Our target is a RelE/StbE family mRNA interferase, the toxin of a type II toxin-antitoxin system from the Patescibacteria group: MEIILSHDASKQYKRLPISDKTKINKKLITLYQDPYGGKKLAGELEGIRSLRVWPYCILYAINKKTNMVEMHKIAHRQSVYK

Our starting binder is an antibody Fv: VH: QVQLVQSGAEVKKPGSSVKVSCKASGGIISRFIISWVRQAPGQGLEWMGWISPFADYTNYAQKFQGRVIITADESSNTAYMELNSLKSEDTAVYYCAKSYNPNENYVEILGPGAFDIWGQGTMVTVSS VL: DIVLTQTPLSLPVSLGDQASISCRSSQSLLHSNGVNYLHWYLQKPGQSPKLLIYKASNRFSGVPDRFSGSGSGTDFTLKISRVEAEDLGVYFCSQSVQYDRLTFGAGTKLELK

The predicted pose of the binder on its target:
């Protein structure tokens, strides 16, 4: 499943150190293979999934119309839900 | 509308290298996944690799690993494919192609899909 | 690598005929998301390939509705309900189920009898 980034997620990705980008890219390959692998969120975040790449979390959704993974947020896990 | 315009035909000697350019217009190349595909005369299509310029991340077909270098330059809005140690069997038309993304507001980072926009092709002839 | 076997390799037709082209895969193209990552292209003489069908059955924008794709797993079909002169050329199937090992079928030449 193809992976695309929102404007906000693209800005957050660009600011990361190269070593963290490398870890994230490897984890994104696992989402390509199995997009349902992330933790399903509830409440106000219904329809959003979380994937941990320490010390970050990736918030993403699966768009059923386009069959693509949409990354919405990449942030430190202490602040990702603000 | 996105267009991909490639550099002109080249004639090369065995053992040399070629670098083909692919300039995007009507779009920003760092937002795309770009693949390179070749077609020998009268033959089928062969995938060589892709680049995500946004992630600075490449994948090469095993057959070309160690001989091919795929790059992109955001300032010129151009992708490149360099093929080294040329042999006569490398004689082909070389295409760049963009992966389809129906959600144009998003940046592509991983997973080449179907190829919706193709360059016009660059003939590379390798002969002694 | 995943091998895509197209049949027939050459398909002679008269204008107005129905045409059917098969693509068979050595491995399943069905992704865990329930989508088949099989695509169809037409390459007219002297031109670059053009996308017709993506993800087995979705017509690309501007593709006439006489083109349809079907199939799942390892067996896929492209159909043209009424062949027109502009449909002549070589048809390729392609798979992208594996992000790092994309492959193409050998092609099917649609030509006038």
């Amino acid at each position: 499943m193809e992976i695309i980034l929102s404007h906000d997620a693209s800005k957050q990705y660009k600011r990361l150190p190269i070593s963290d980008k490398t870890k994230i890219n490897k984890k994104l390959i696992t989402l390509y293979q199995d997009p349902y692998g992330g933790k399903k969120l509830a409440g106000e975040l219904e329809g959003i999934r979380s994937l941990r790449v320490w010390p970050y979390c990736i918030l993403y959704a699966i768009n059923k119309k386009t069959n693509m993974v949409e990354m919405h947020k990449i942030a430190h896990r202490q602040s990702v839900y603000k | 509308q996105v267009q991909l315009v490639q550099s002109g035909a080249e004639v090369k000697k065995p053992g040399s290298s070629v670098k083909v350019s692919c300039k995007a217009s009507g779009g920003i190349i760092s937002r795309f996944i770009i693949s390179w595909v070749r077609q020998a005369p009268g033959q089928g299509l062969e995938w060589m690799g892709w680049i995500s310029p946004f992630a600075d991340y490449t994948n090469y077909a095993q057959k070309f690993q160690g001989r091919v270098i795929i790059t992109a330059d955001e300032s010129s809005n151009t992708a490149y494919m360099e093929l080294n140690s040329l042999k006569s069997e490398d004689t082909a038309v070389y295409y760049c192609a963009k992966s389809y993304n129906p959600n144009e507001n998003y940046v592509e980072i991983l997973g080449p899909g179907a190829f919706d926009i193709w360059g016009q092709g660059t003939m590379v002839t390798v002969s002694s | 690598d995943i091998v895509l076997t197209q049949t027939p390799l050459s398909l002679p037709v008269s204008l107005g005929d129905q045409a059917s082209i098969s693509c068979r895969s050595s491995q399943s193209l069905l992704h865990s998301n329930g989508v088949n990552y099989l695509h169809w292209y037409l390459q007219k003489p002297g031109q670059s390939p053009k996308l017709l069908i993506y993800k087995a059955s979705n017509r690309f924008s501007g593709v006439p509705d006489r083109f349809s794709g079907s199939g799942s797993g390892t067996d896929f079909t492209l159909k043209i309900s009424r062949v027109e002169a502009e449909d002549l050329g070589v048809y390729f199937c392609s798979q992208s189920v594996q992000y790092d090992r994309l492959t193409f079928g050998a092609g099917t030449k649609l030509e006038l009898k």

Numbering runs sequentially along each chain. Binder residues carry a VH or VL label, and all others belong to the target. Every structure and outcome here is a computational prediction, untested by experiment.

The site centres on the target's N-terminal strand. In CDR-H3, VH Val107 forms a backbone hydrogen bond with target Leu5, while VH Ile109 and VH Leu110 do the same with Ile3. Between them, those last two side chains also reach Tyr13, Leu28, Ile29 and Tyr32 on the target's helices. VH Phe54 rests against Ser10, Tyr13 and Lys14, and the VL loops cover Met1, Glu2, Asn67 and the region around Tyr32. We compare each mutant with the working design, the best one so far.

We begin with VH Gly113Leu in CDR-H3, which is predicted to weaken binding. The glycine only grazes target Glu2, and the leucine finds no stable partner. Nearby VH Pro112 gains contact with Glu2 and CDR-H2 picks up interactions, but CDR-H3 loses contacts with Thr66, Glu70 and Tyr13. The added bulk may shift the loop, and we keep the glycine.

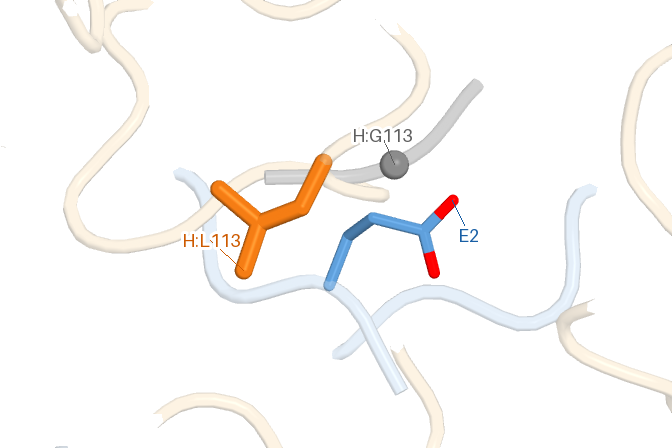
VH Gly113Leu beside target Glu2, with the old side chain in gray, the new one in orange and the target in blue. These views use one predicted model apiece and draw its polar contacts as dashes; the discussion ignores those that don't recur across predictions.

VL Tyr99Met, in CDR-L3, is predicted to be tolerated, ranking about level with the working design. Methionine lies against target Ile29 and Tyr32 just as tyrosine does, which suggests that nonpolar surface matters more here than an aromatic ring. With nothing gained, the tyrosine stays.

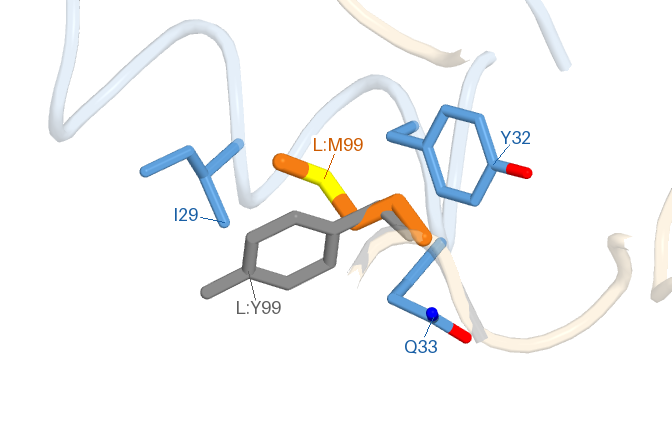
VL Tyr99Met with target Ile29, Tyr32 and Gln33.

In CDR-L1, VL Ser32Tyr leaves predicted binding essentially unchanged. The serine's hydrogen bond to the backbone of target Gln33 gives way to packing against Asp34, and VL Tyr37 gains a bond to the Met1 backbone. The exchange appears to be an even one, and we retain the serine.

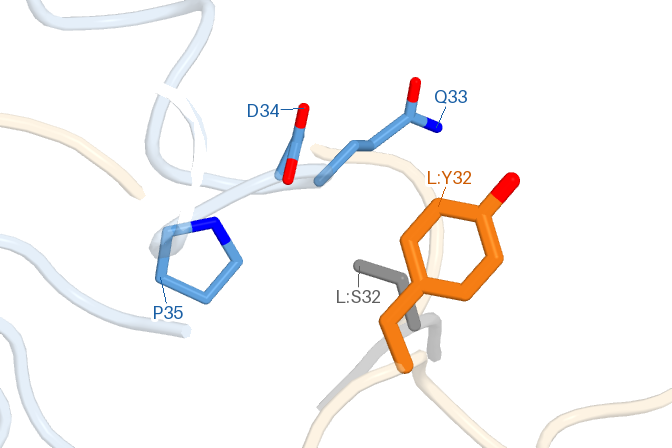
VL Ser32Tyr with target Gln33, Asp34 and Pro35.

Back in CDR-H3, VH Gly111Pro ranks lower. The glycine only brushes target Glu2 and Tyr32, whereas proline settles against Tyr32. However, VH Leu110 loses its packing with Ile3, and VL His31 loses Pro35. Proline restricts the backbone, which may disturb the neighbouring leucine. The mutation is set aside.

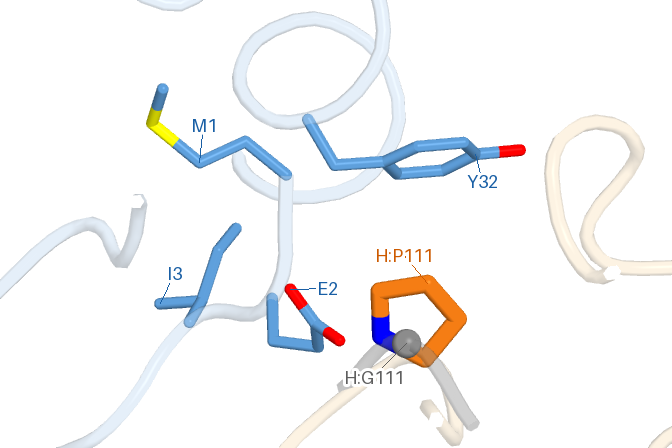
VH Gly111Pro with target Met1, Glu2, Ile3 and Tyr32.

VL Tyr99Lys is predicted to be severely damaging. Where tyrosine covers target Ile29 and Tyr32, we now have no reliable model of the complex to inspect. Since methionine is tolerated and is similarly long and flexible, the likely problem is a charge placed on this nonpolar patch. Again we keep tyrosine.

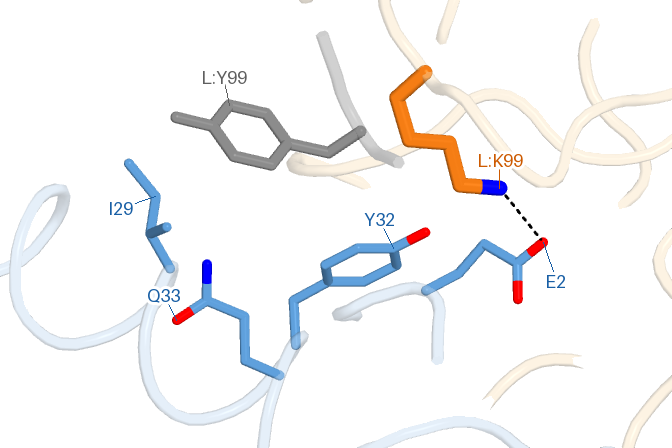
VL Tyr99Lys with target Glu2, Ile29, Tyr32 and Gln33.

VH Gly113Tyr is expected to reduce affinity. The ring makes fuller contact with target Glu2 than glycine does, so the contacts alone don't explain the loss. With leucine also disfavoured, the loop may need glycine's small size or backbone freedom, and the glycine remains.

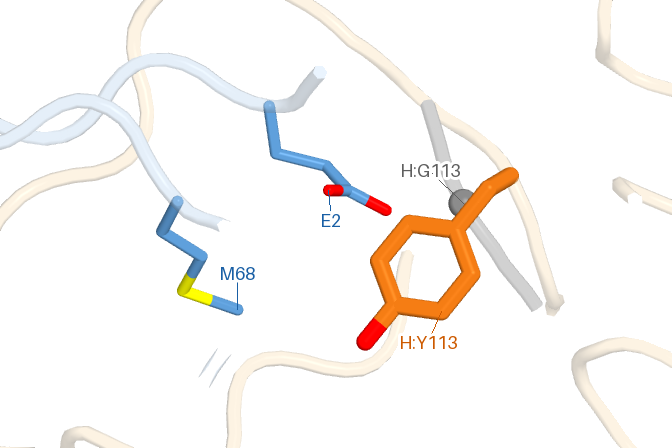
VH Gly113Tyr with target Glu2 and Met68.

The mutant VH Asn103Phe, also in CDR-H3, is inferior by the score. Asparagine sits against target Ile4, while phenylalanine turns to Thr66 and Met68. CDR-H2 gains contacts with Asn25, but VH Pro102 loses Thr66, VH Ile109 loses Leu28, and VL Ser32 loses its bond to Gln33. The ring may compete with the adjacent proline for the same surface. We leave it behind.

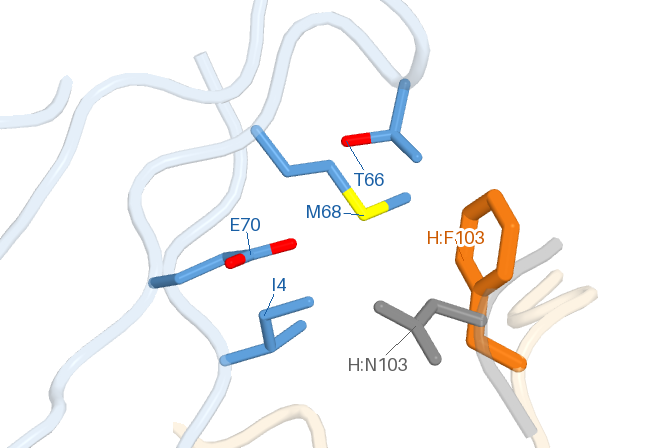
VH Asn103Phe with target Ile4, Thr66, Met68 and Glu70.

In CDR-H2, VH Tyr57Leu is predicted to be advantageous. Tyrosine makes only glancing contact with target Asn25 and Ile29, and leucine only with Asn25. A smaller side chain may fit this edge more easily, but the contacts offer no clear explanation. The leucine joins the working design.

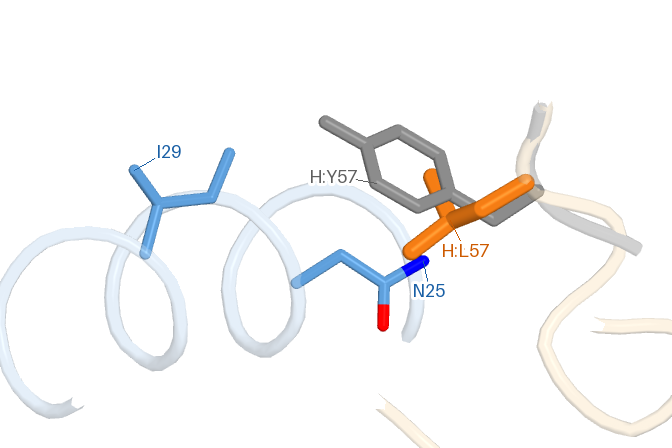
VH Tyr57Leu with target Asn25 and Ile29.

VH Ile109Thr, in CDR-H3, ranks far lower. The isoleucine pairs its backbone with target Ile3 and nestles among Ile3, Leu5, Tyr13 and Leu28. With threonine, the binder cannot be placed with confidence. A shorter, polar side chain would probably underfill this hydrophobic cluster and bury a hydroxyl there, so isoleucine stays.

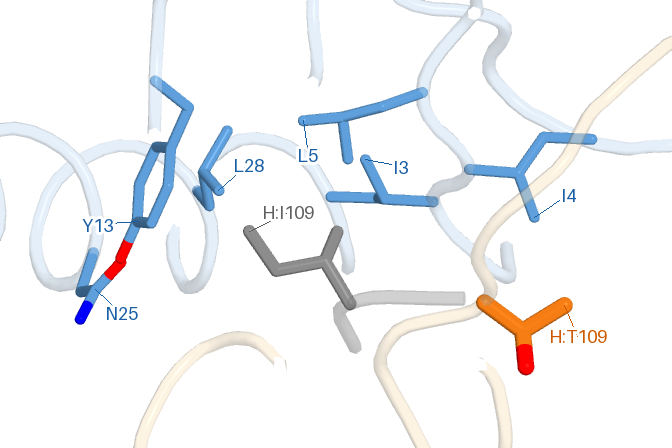
VH Ile109Thr, overlaid on the working design's pose, with target Ile3, Ile4, Leu5, Tyr13, Asn25 and Leu28.

Together, VH Ala55Tyr and VL His31Asn are predicted to weaken binding greatly. In CDR-H2, alanine scarcely reaches target Tyr13 and Asn25, while tyrosine contacts both, plus Leu5, and bonds to Asn25 through its backbone. In CDR-L1, asparagine keeps the histidine's bond to the Tyr32 backbone but gives up Met1 and Pro35. Meanwhile, VH Val107 and VH Ile109 lose their backbone bonds to the target strand, and VH Glu108 pairs with Leu5 instead. This slip in register may explain the loss, though we cannot assign it to either mutation. Neither is kept.

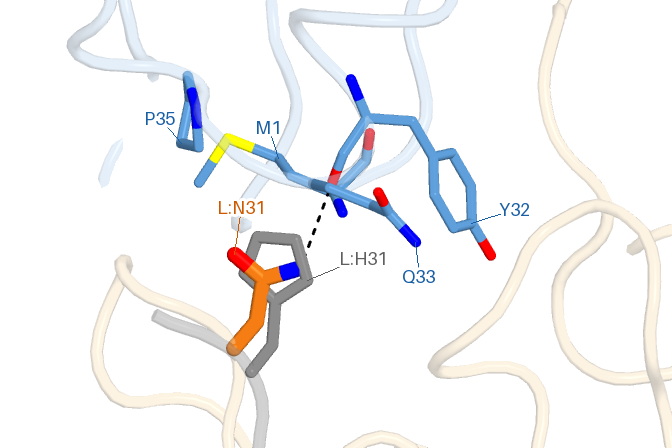
VL His31Asn with target Met1, Tyr32, Gln33 and Pro35.

The combination of VH Ala55Leu and VH Asn101Lys ranks lower. Leucine reaches further than alanine, contacting target Tyr13, Asn25 and Leu28, with a backbone bond to Asn25. In CDR-H3, the asparagine skims Ile4 and Met68, and the lysine only Met68. VH Asn103 loses Ile4, and VH Ile109 loses Tyr13 and Leu28. The leucine may be crowding that isoleucine out, although the lysine could also contribute. We take neither forward.

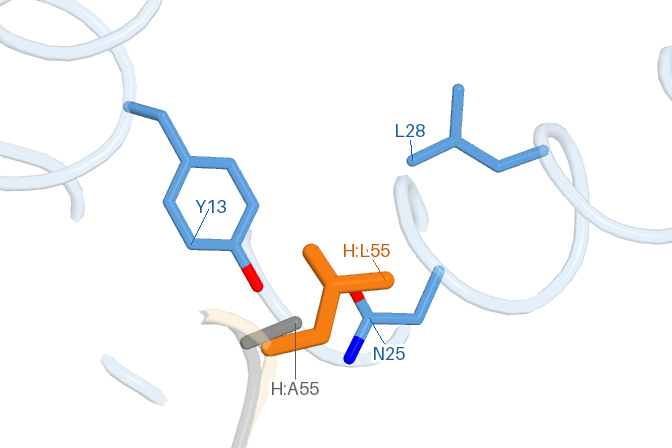
VH Ala55Leu with target Tyr13, Asn25 and Leu28.

VL Asn33Asp, in CDR-L1, is expected to enhance affinity. Aspartate preserves the contact with target Met1 and adds a hydrogen bond to Asn67. Elsewhere, VH Asn103 gains a bond to Thr66, VL His31 moves its packing from Met1 and Pro35 to Tyr32 and Gln33, and VL Tyr37 loses a bond to Glu2. A carboxylate is a good acceptor for an asparagine amide, which plausibly supplies the gain without adding bulk. This becomes the working design.

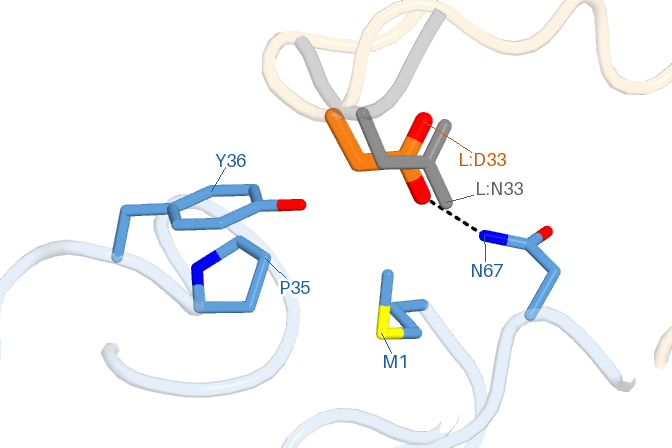
VL Asn33Asp with target Met1, Pro35, Tyr36 and Asn67.

In the same loop, VL Val35Thr is neutral by the score. Threonine keeps the valine's contact with target Asn67 and adds a hydrogen bond to it, while VH Ala55 loses Tyr13. The new bond may only repay the cost of taking the hydroxyl out of water. We stay with valine.

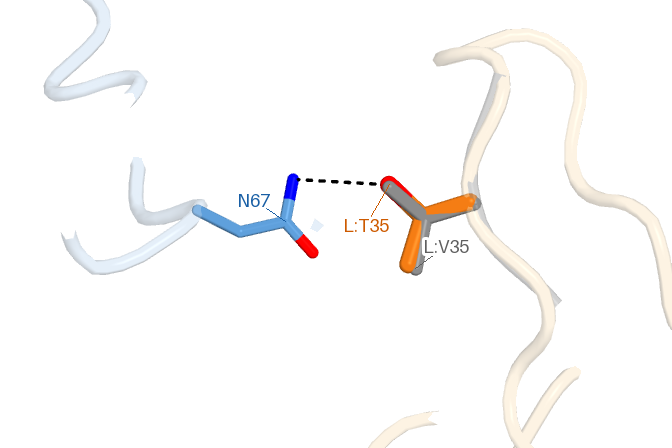
VL Val35Thr with target Asn67.

VH Glu108Lys and VL Tyr37Lys together are predicted to strengthen binding. In CDR-H3, the glutamate hardly engages target Ile3 and Ile4, whereas lysine lies along Glu2 and Ile4 and forms a salt bridge with Glu2. In CDR-L1, lysine retains the tyrosine's hydrogen bond to Asn67 but drops its interactions with Met1. VH Ala55 loses Tyr13, and VH Asn103 loses its bond to Thr66. Better charge complementarity around Glu2 is a reasonable inference, but neither mutation is tested alone. Both enter the working design.

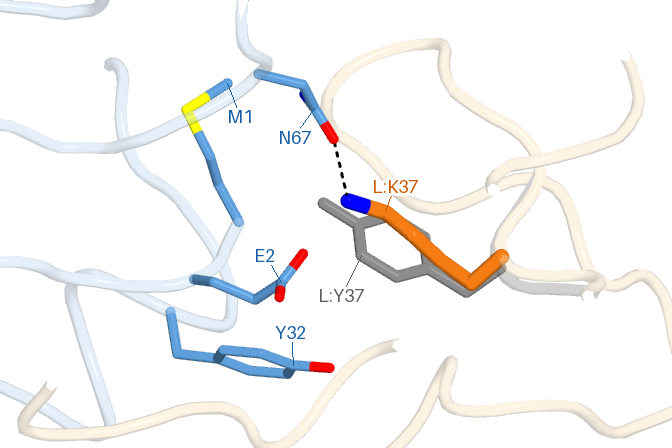
VL Tyr37Lys with target Met1, Glu2, Tyr32 and Asn67.

Pairing VH Tyr106Gly with VL Lys55Arg is predicted to be damaging. The CDR-H3 tyrosine spans target Ile4, Leu5, Ser6 and Glu70, and glycine leaves only faint contact with the first two. In CDR-L2, arginine still rests on Asn67 and bonds to the Thr66 backbone, but lacks the lysine's salt bridge to Glu2 and hydrogen bonds to Asn67. VH Ile109 also loses Tyr13 and Leu28. Either mutation could be responsible, and both are dropped.

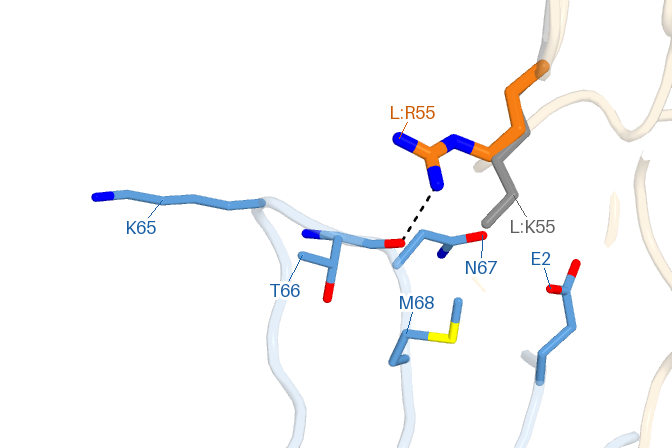
VL Lys55Arg with target Glu2, Lys65, Thr66, Asn67 and Met68.

The best design overall therefore carries VH Tyr57Leu, VH Glu108Lys, VL Asn33Asp and VL Tyr37Lys. It ranks far higher than the start, and its interface is predicted with confidence.

Here is its sequence: VH: QVQLVQSGAEVKKPGSSVKVSCKASGGIISRFIISWVRQAPGQGLEWMGWISPFADLTNYAQKFQGRVIITADESSNTAYMELNSLKSEDTAVYYCAKSYNPNENYVKILGPGAFDIWGQGTMVTVSS VL: DIVLTQTPLSLPVSLGDQASISCRSSQSLLHSDGVNKLHWYLQKPGQSPKLLIYKASNRFSGVPDRFSGSGSGTDFTLKISRVEAEDLGVYFCSQSVQYDRLTFGAGTKLELK

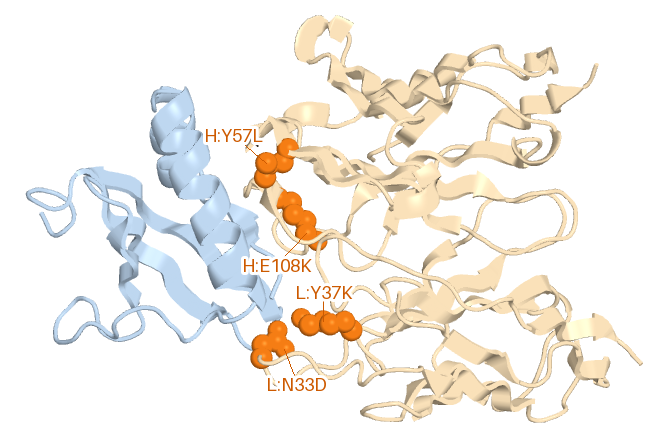
The final complex, with the target in pale blue, the binder in pale orange and the side chains that differ from the start as orange spheres.

So what does this target want from a binder? The predictions favour a CDR-H3 that pairs its backbone with target Ile3 and Leu5 through VH Val107, VH Ile109 and VH Leu110, with the isoleucine filling the hydrophobic cluster. Around that core, they favour broad packing from VH Phe54 and VH Tyr106, leucine over tyrosine at VH 57, and an uncharged, largely nonpolar side chain at VL 99. On the polar side, they favour aspartate at VL 33 for target Asn67 and, as a pair, lysines at VH 108 and VL 37, which join VL Lys55 around Glu2 and Asn67.

The predictions argue against a small polar residue at VH 109, positive charge at VL 99, proline at VH 111, and bulk at VH 103 or VH 113. Larger residues at VH 55 are suspect too, though we see them only in double mutants. Extra contacts tend not to pay when they disturb the strand pairing or the hydrophobic packing beside it.